Side chains at the interface between a nanobody and a fish cystatin

Our target is a cystatin from Cyprinoidei, the carps and their relatives, and it belongs to a family known for inhibiting cysteine proteases.

Here is its sequence: MNTEMLKCGEWTPEEPITPEEEDICLKMKSDIEKKAGVTFKAYIPLSFRTQLVSGTNHLVKVYVGVGVCVHAMIYEALPCSGRKMTVTGVQHPKIACEPLIPFGH

The site combines one side of a helix, neighbouring strands and the loops around them. Facing it is a nanobody of 119 residues.

The starting nanobody reads: QLQLVESGGGLVQPGGSLRLSCEASGSTSSIIYEAWYRQAPGKQRELVAIILIDGSTDYADSVKGRFTISRDNAKNTVYLQMNSLRPEDTAIYYCAATRAGQRVTNPHWGKGTPVTVSS

This is the structural model for those sequences.
């Protein structure tokens, strides 16, 4: 058992995309587009950070073409609340190499 | 079929440099994402560097400022220039590519090229 335990309220470091986080990015694409006000022709999930709260916040970086990324905040509710996912914030445009910085709007 | 062949690995002293190459052949026209990964003995494969179809790049924190990924589209070849090498860079280095419509986390893999950094 060498899995690092995530402290409640702390953000993990930025990590390369995993299959689970890629699934979330793909599922939430249309909601992210709606908040960004644009339909993305390219959509390549790259990296993420997570934060344990009463549920989980997922901060994701998705490449959307022409050197531009979108950064999206996705809240995943607890299983007892049906694990409903909500896009709570979007930052677009972002330059592709910009690090993921938590935001609370 | 898409095929990826890595080359350029070897034994190098700490502080030295190597340039890895990944030549792609076959169905290359739809590649949207290319990357270098590495796997040290007993460790998980980790992302090192990415290059996207528009030339945008990104790097793992552990290699920023030391490694540079680049692409020569005429040769269908992606390079990894590795400078200021350290013993902890010792690993098998794998090239990976993702085509349009494929999952980023399930790419096509090369066979790997070993890199050893030791004094």
């Amino acid at each position: 058992m060498n899995t690092e335990m995530l402290k409640c309220g702390e953000w993990t470091p930025e990590e390369p995309i995993t299959p689970e986080e890629e699934d979330i990015c793909l599922k939430m694409k249309s909601d992210i587009e709606k908040k960004a006000g644009v339909t993305f022709k390219a959509y390549i999930p790259l990296s993420f950070r997570t934060q344990l709260v009463s549920g989980t916040n997922h901060l994701v970086k998705v490449y959307v073409g022409v050197g531009v990324c979108v950064h999206a905040m996705i809240y995943e509710a607890l299983p007892c609340s049906g694990r409903k996912m909500t896009v709570t914030g979007v930052q677009h445009p972002k330059i592709a190499c910009e690090p993921l910085i938590p935001f609370g709007h | 079929q898409l095929q990826l062949v890595e080359s350029g690995g070897g034994l190098v002293q700490p502080g030295g440099s190597l340039r890895l190459s990944c030549e792609a052949s076959g169905s290359t026209s739809s590649i949207i994402y290319e990357a270098w990964y590495r796997q040290a003995p007993g460790k998980q494969r980790e992302l090192v560097a990415i290059i996207l179809i528009d030339g945008s790049t990104d790097y793992a924190d552990s290699v920023k400022g030391r490694f540079t990924i680049s692409r020569d589209n005429a040769k269908n070849t992606v390079y990894l220039q590795m400078n200021s090498l350290r013993p902890e860079d010792t690993a098998i280095y794998y090239c990976a590519a993702t085509r349009a419509g494929q999952r980023v986390t399930n790419p096509h893999w090369g066979k790997g090229t070993p890199v050893t950094v030791s004094s």

Residues are numbered sequentially along each chain, without an antibody numbering scheme. All structures and binding effects described here are predicted by computation, and none is measured in a laboratory.

The target's helix presents P19, the acidic E22 and D23, and L26, while its strands offer a more hydrophobic surface that includes I44, L46 and Y63. At the start, the binder's CDR3 lies against the helix, CDR1 meets I44 and L46, and CDR2 reaches Y63. We look at a ranked series of variants, with each round comparing one mutation against the baseline, the best design so far.

We begin with S56V in the binder's CDR2, which scores above the starting design. Serine only grazes target Y63, G67 and A96, whereas valine settles against A96. A small nonpolar side chain probably suits this spot better than a hydroxyl does. V56 joins the baseline.

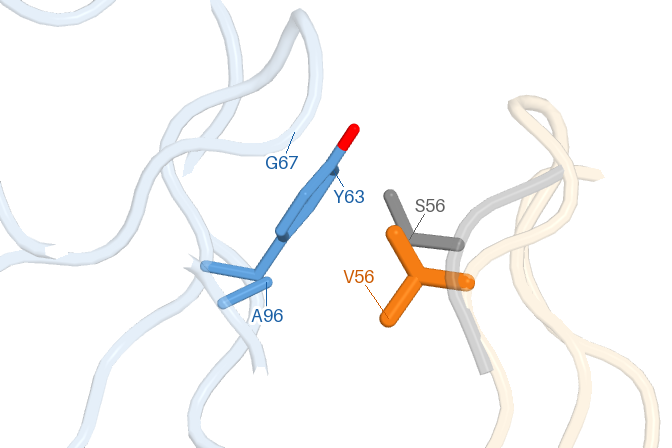
S56V beside target Y63, G67 and A96, with the old side chain in gray, the new one in orange and target residues in blue. Each close-up shows one of several predicted models, with close polar atoms joined by dashes; the text counts only contacts that most of the models share.

Next is V104R in CDR3, a large predicted loss. Valine hydrogen bonds through its backbone to target E22, and with arginine the binder has no reliable placement. A positive charge near a glutamate might look attractive, but such a long side chain may not fit here.

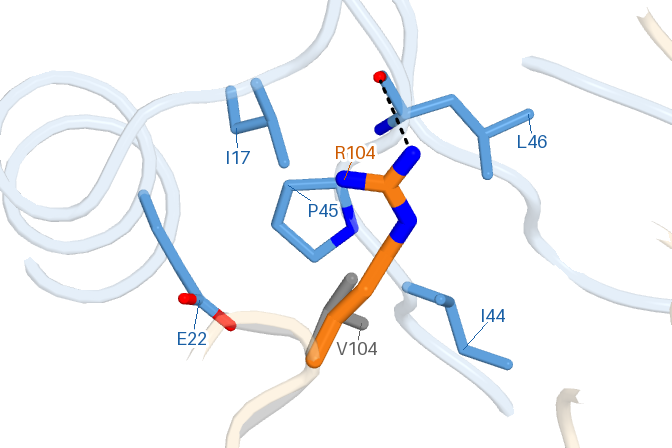
V104R with target I17, E22, I44, P45 and L46.

In CDR1, Y33W scores far below the baseline. The tyrosine rests against target L46, while the tryptophan variant yields no trustworthy structure of the complex. The larger ring system may be too bulky, although we have no new contacts to confirm that.

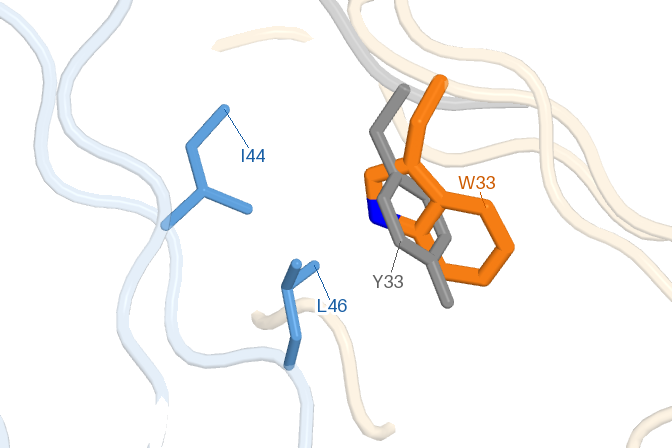
Y33W near target I44 and L46.

Back in CDR3, V104I gives a predicted gain. Isoleucine keeps the backbone hydrogen bond to target E22 and adds packing against I17, E22 and I44. It branches at the beta carbon just as valine does, and its extra carbon seems to fill space between the helix and the strand. We carry I104 forward with V56.

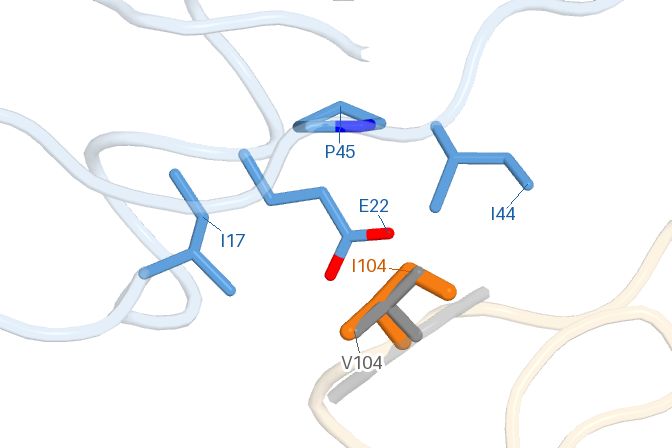
V104I among target I17, E22, I44 and P45.

One position earlier, the predicted effect of R103N is strongly negative. Arginine lies along target E22 and L26 and forms a salt bridge with D23. With asparagine, the binder's position becomes uncertain. A short, neutral amide presumably supplies neither the reach nor the charge that this acidic helix favors.

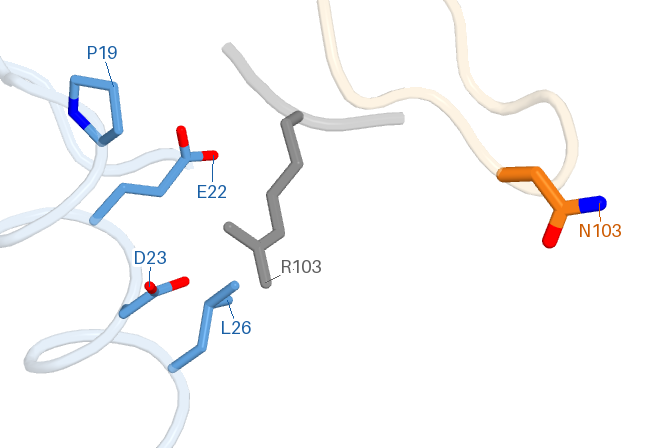
R103N laid onto the earlier design's pose, with target P19, E22, D23 and L26.

Turning to CDR2, D54L brings a large predicted loss. Aspartate sits against target Y63 and hydrogen bonds both to that residue and to the backbone of V66. The leucine variant cannot be placed with confidence. Leucine has a similar branching shape but no polar side-chain atoms, which points to the hydrogen bonds as the likely missing ingredient.

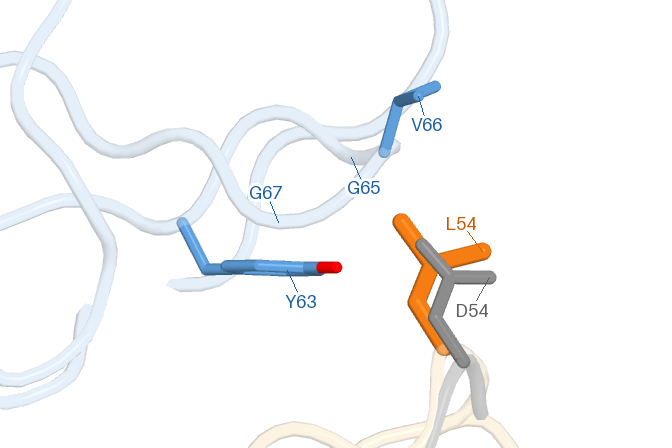
D54L laid onto the earlier design's pose, with target Y63, G65, V66 and G67.

At the same position, D54F scores far below the baseline. We might imagine phenylalanine stacking on target Y63, but no dependable complex emerges. Both hydrophobic replacements remove aspartate's ability to hydrogen bond, and extra nonpolar surface apparently does not compensate.

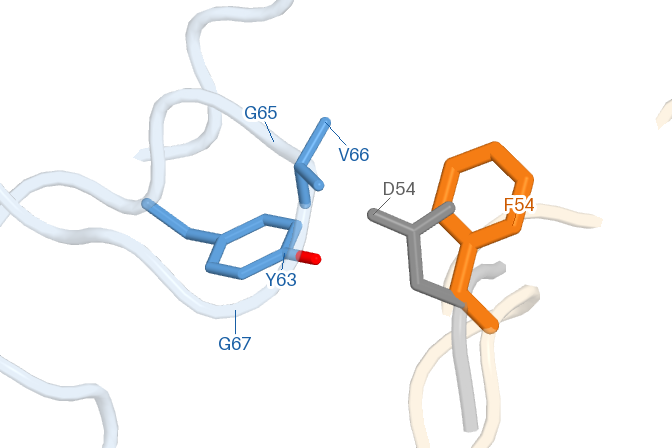
D54F beside target Y63, G65, V66 and G67.

The next round, I50M in CDR2, scores about level with the baseline. Isoleucine makes only glancing contact with target L46, while the more flexible methionine packs against it, and binder D54 gains a hydrogen bond to the backbone of target G67. These added contacts bring no clear predicted benefit, so I50 stays.

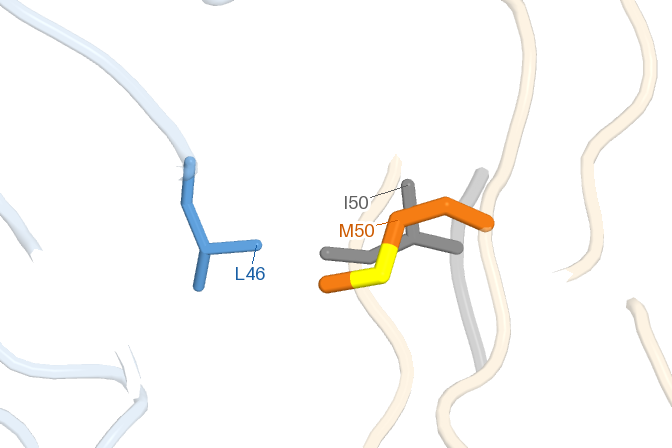
I50M next to target L46.

With I104L in CDR3, we see a large predicted loss. Leucine retains the backbone hydrogen bond to target E22 and the contact with I44, but no longer packs against I17 or E22. Binder T105 also loses its packing against E22. Leucine and isoleucine are isomers, so the likely cause is shape, with the branch sitting one carbon farther from the backbone.

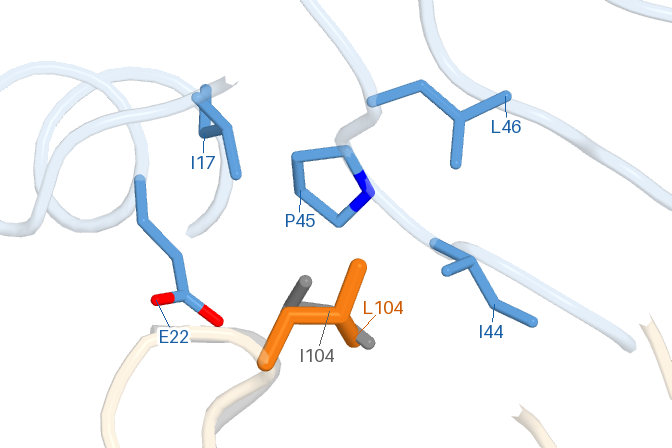
I104L with target I17, E22, I44, P45 and L46.

Next door, R103Y scores below the baseline. Tyrosine lies against target E22, D23 and L26, and a hydrogen bond to D23 replaces the salt bridge. Binder T105 again loses its packing against E22. The drop is smaller than with asparagine, suggesting that a long side chain does part of arginine's job and the charge adds something more.

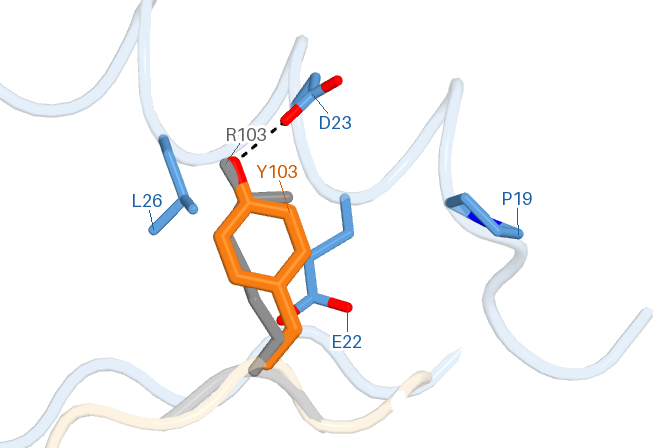
R103Y facing target P19, E22, D23 and L26.

For Y33T in CDR1, the predicted effect is strongly negative. Threonine contacts target I44 where tyrosine contacted L46, and binder T105 stops packing against target E22. The shorter side chain seems unable to cover the surface that the ring reaches.

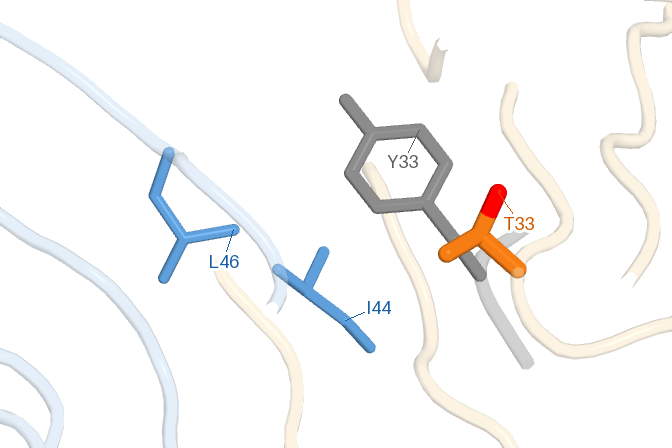
Y33T near target I44 and L46.

The CDR3 mutation I104N scores far below the baseline. Isoleucine nestles among target I17, E22 and I44, whereas the asparagine variant has no well-defined position on the target. A polar amide is probably costly to bury between the target's two isoleucines.

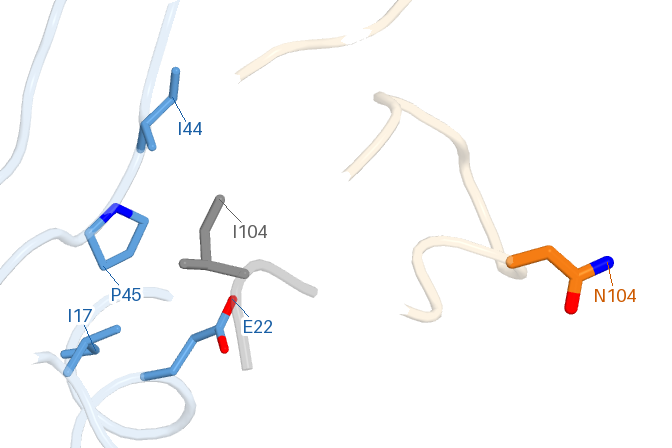
I104N laid onto the earlier design's pose, with target I17, E22, I44 and P45.

In CDR2, the predicted effect of I53Y is positive. Isoleucine has no consistent contact with the target, but tyrosine reaches target A42, I44 and Y63. Binder D54 loses its hydrogen bond to the backbone of target V66, a cost that the ring's broad contact with this hydrophobic patch appears to outweigh. The baseline now holds Y53, V56 and I104.

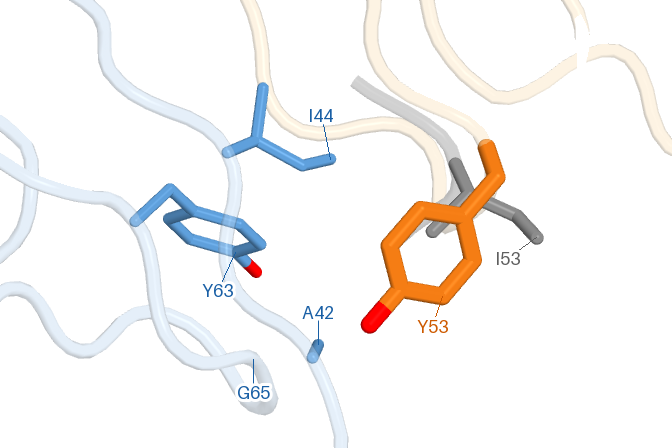
I53Y with target A42, I44, Y63 and G65.

Returning to CDR3, I104Y scores far below the baseline. Isoleucine now touches target I17 and I44 and keeps its backbone hydrogen bond to E22. The tyrosine variant gives no credible arrangement of the two proteins, perhaps because the ring needs more room than the gap between helix and strand allows.

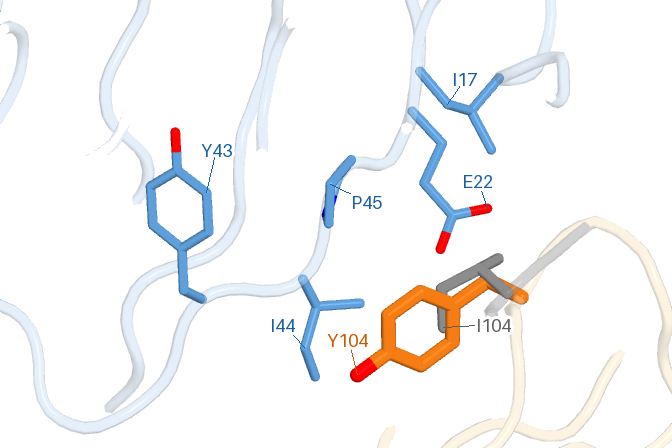
I104Y with target I17, E22, Y43, I44 and P45.

Over in CDR2, V56T produces a large predicted loss. In the current baseline, valine leans on target Y63. Threonine makes no lasting contact, and the binder shifts on the target. The two side chains have nearly the same shape, with a hydroxyl replacing a methyl, so this result and the earlier serine both suggest a preference for nonpolar surface.

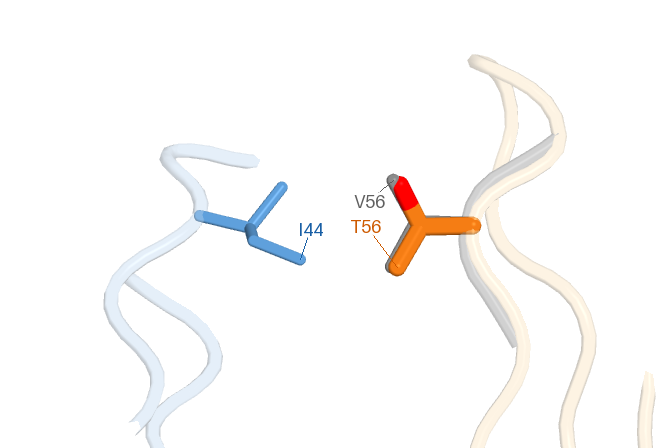
V56T with target I44, the old binder laid onto the new pose.

I104L comes up again, now alongside binder Y53, and scores far below the baseline. Isoleucine spans target I17 and I44, but with leucine the complex can no longer be modelled reliably. Y53 does not appear to relax the shape requirement in CDR3.

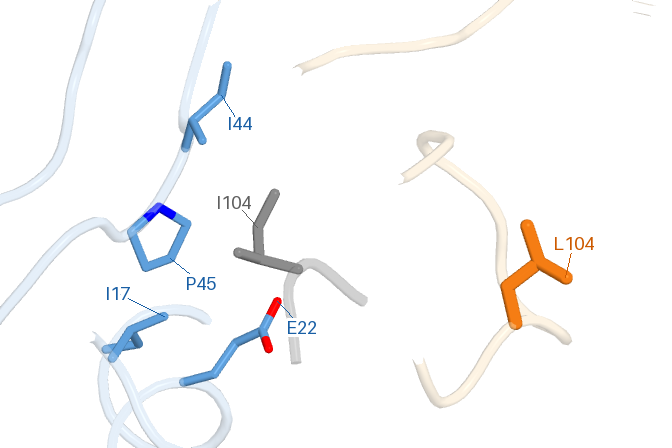
I104L laid onto the earlier design's pose, with target I17, E22, I44 and P45.

At the adjacent position, T105H is a large predicted loss. Threonine tucks against target I17, T18, P19 and E22, and hydrogen bonds to E22 through both backbone and side chain. The histidine variant finds no convincing placement. Its ring is probably too large for this corner and poorly suited to stand in for the hydroxyl.

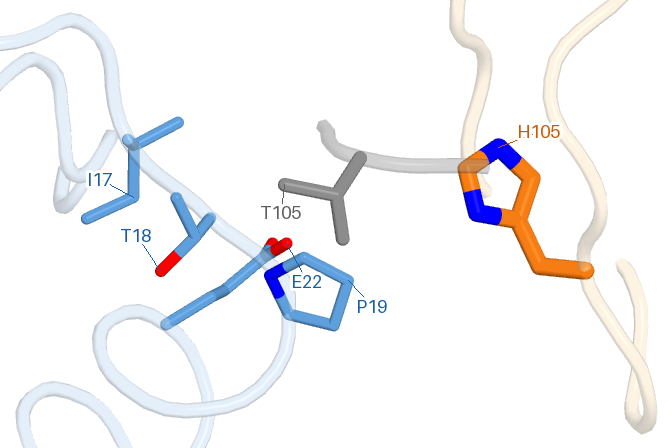
T105H laid onto the earlier design's pose, with target I17, T18, P19 and E22.

In CDR1, Y33I scores far below the baseline. Like threonine, isoleucine touches target I44 instead of L46, and other contacts rearrange. Binder I32 loses target I44, binder Y53 loses target A42, and binder I104 trades target I17 for P45. Binder R103 gains a salt bridge with target E22 and a hydrogen bond to the backbone of P19, but these apparently do not make up for the lost packing.

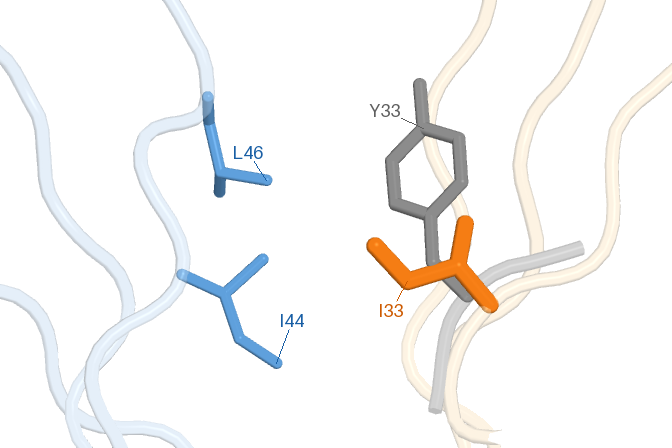
Y33I near target I44 and L46.

With I104D in CDR3, the predicted effect is strongly negative. The binder's placement becomes uncertain once aspartate replaces the isoleucine that meets target I17 and I44. A carboxylate here would sit among hydrophobic side chains and close to the negative charge of target E22, and both are likely to be unfavorable.

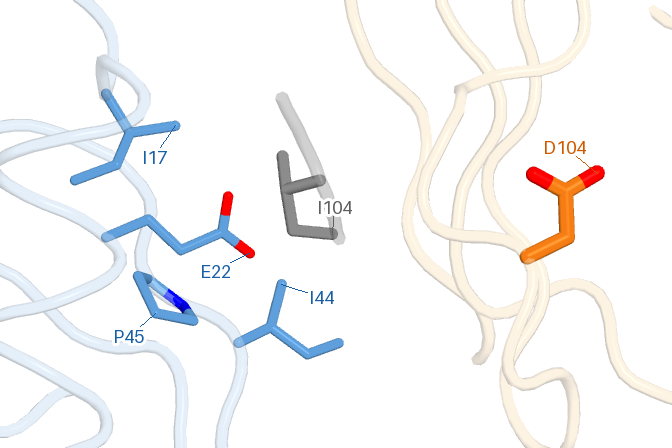
I104D laid onto the earlier design's pose, with target I17, E22, I44 and P45.

The best design of the series combines I53Y, S56V and V104I. It scores far above the starting nanobody, and its interface is predicted with confidence.

Its sequence is: QLQLVESGGGLVQPGGSLRLSCEASGSTSSIIYEAWYRQAPGKQRELVAIILYDGVTDYADSVKGRFTISRDNAKNTVYLQMNSLRPEDTAIYYCAATRAGQRITNPHWGKGTPVTVSS

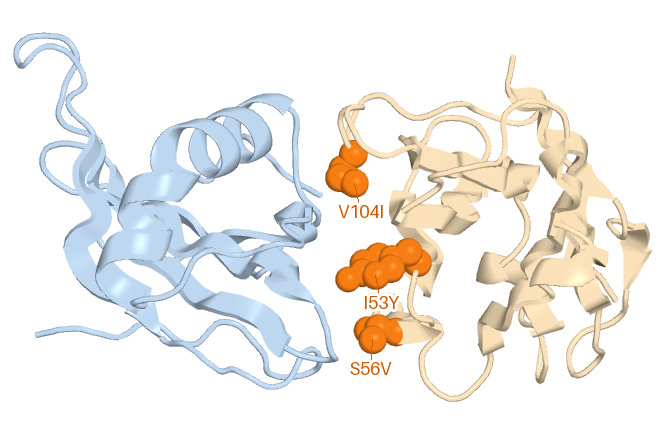
The whole final complex, with the target in pale blue, the binder in pale orange and the side chains that differ from the start as orange spheres.

So what does this cystatin want from a binder? At the helix, the predictions favor a closely fitted stretch of CDR3. Binder position 103 does best with a long, positive arginine that lies along target E22 and L26 and pairs with D23. Position 104 prefers a beta-branched hydrophobic residue between target I17 and I44, with isoleucine ahead of valine. Position 105 suits a small threonine that hydrogen bonds to target E22.

On the strands, the predictions favor a tyrosine at binder position 33 to cover target L46, and another at 53 to reach target A42, I44 and Y63. Around that same Y63, they favor a hydrogen-bonding aspartate at binder position 54 and a small, nonpolar valine at 56.

The predictions argue against neutral replacements at binder position 103, against leucine or polar, charged or aromatic side chains at 104, and against histidine at 105. They also disfavor tryptophan or short side chains at 33, hydrophobic residues at 54 and a hydroxyl at 56.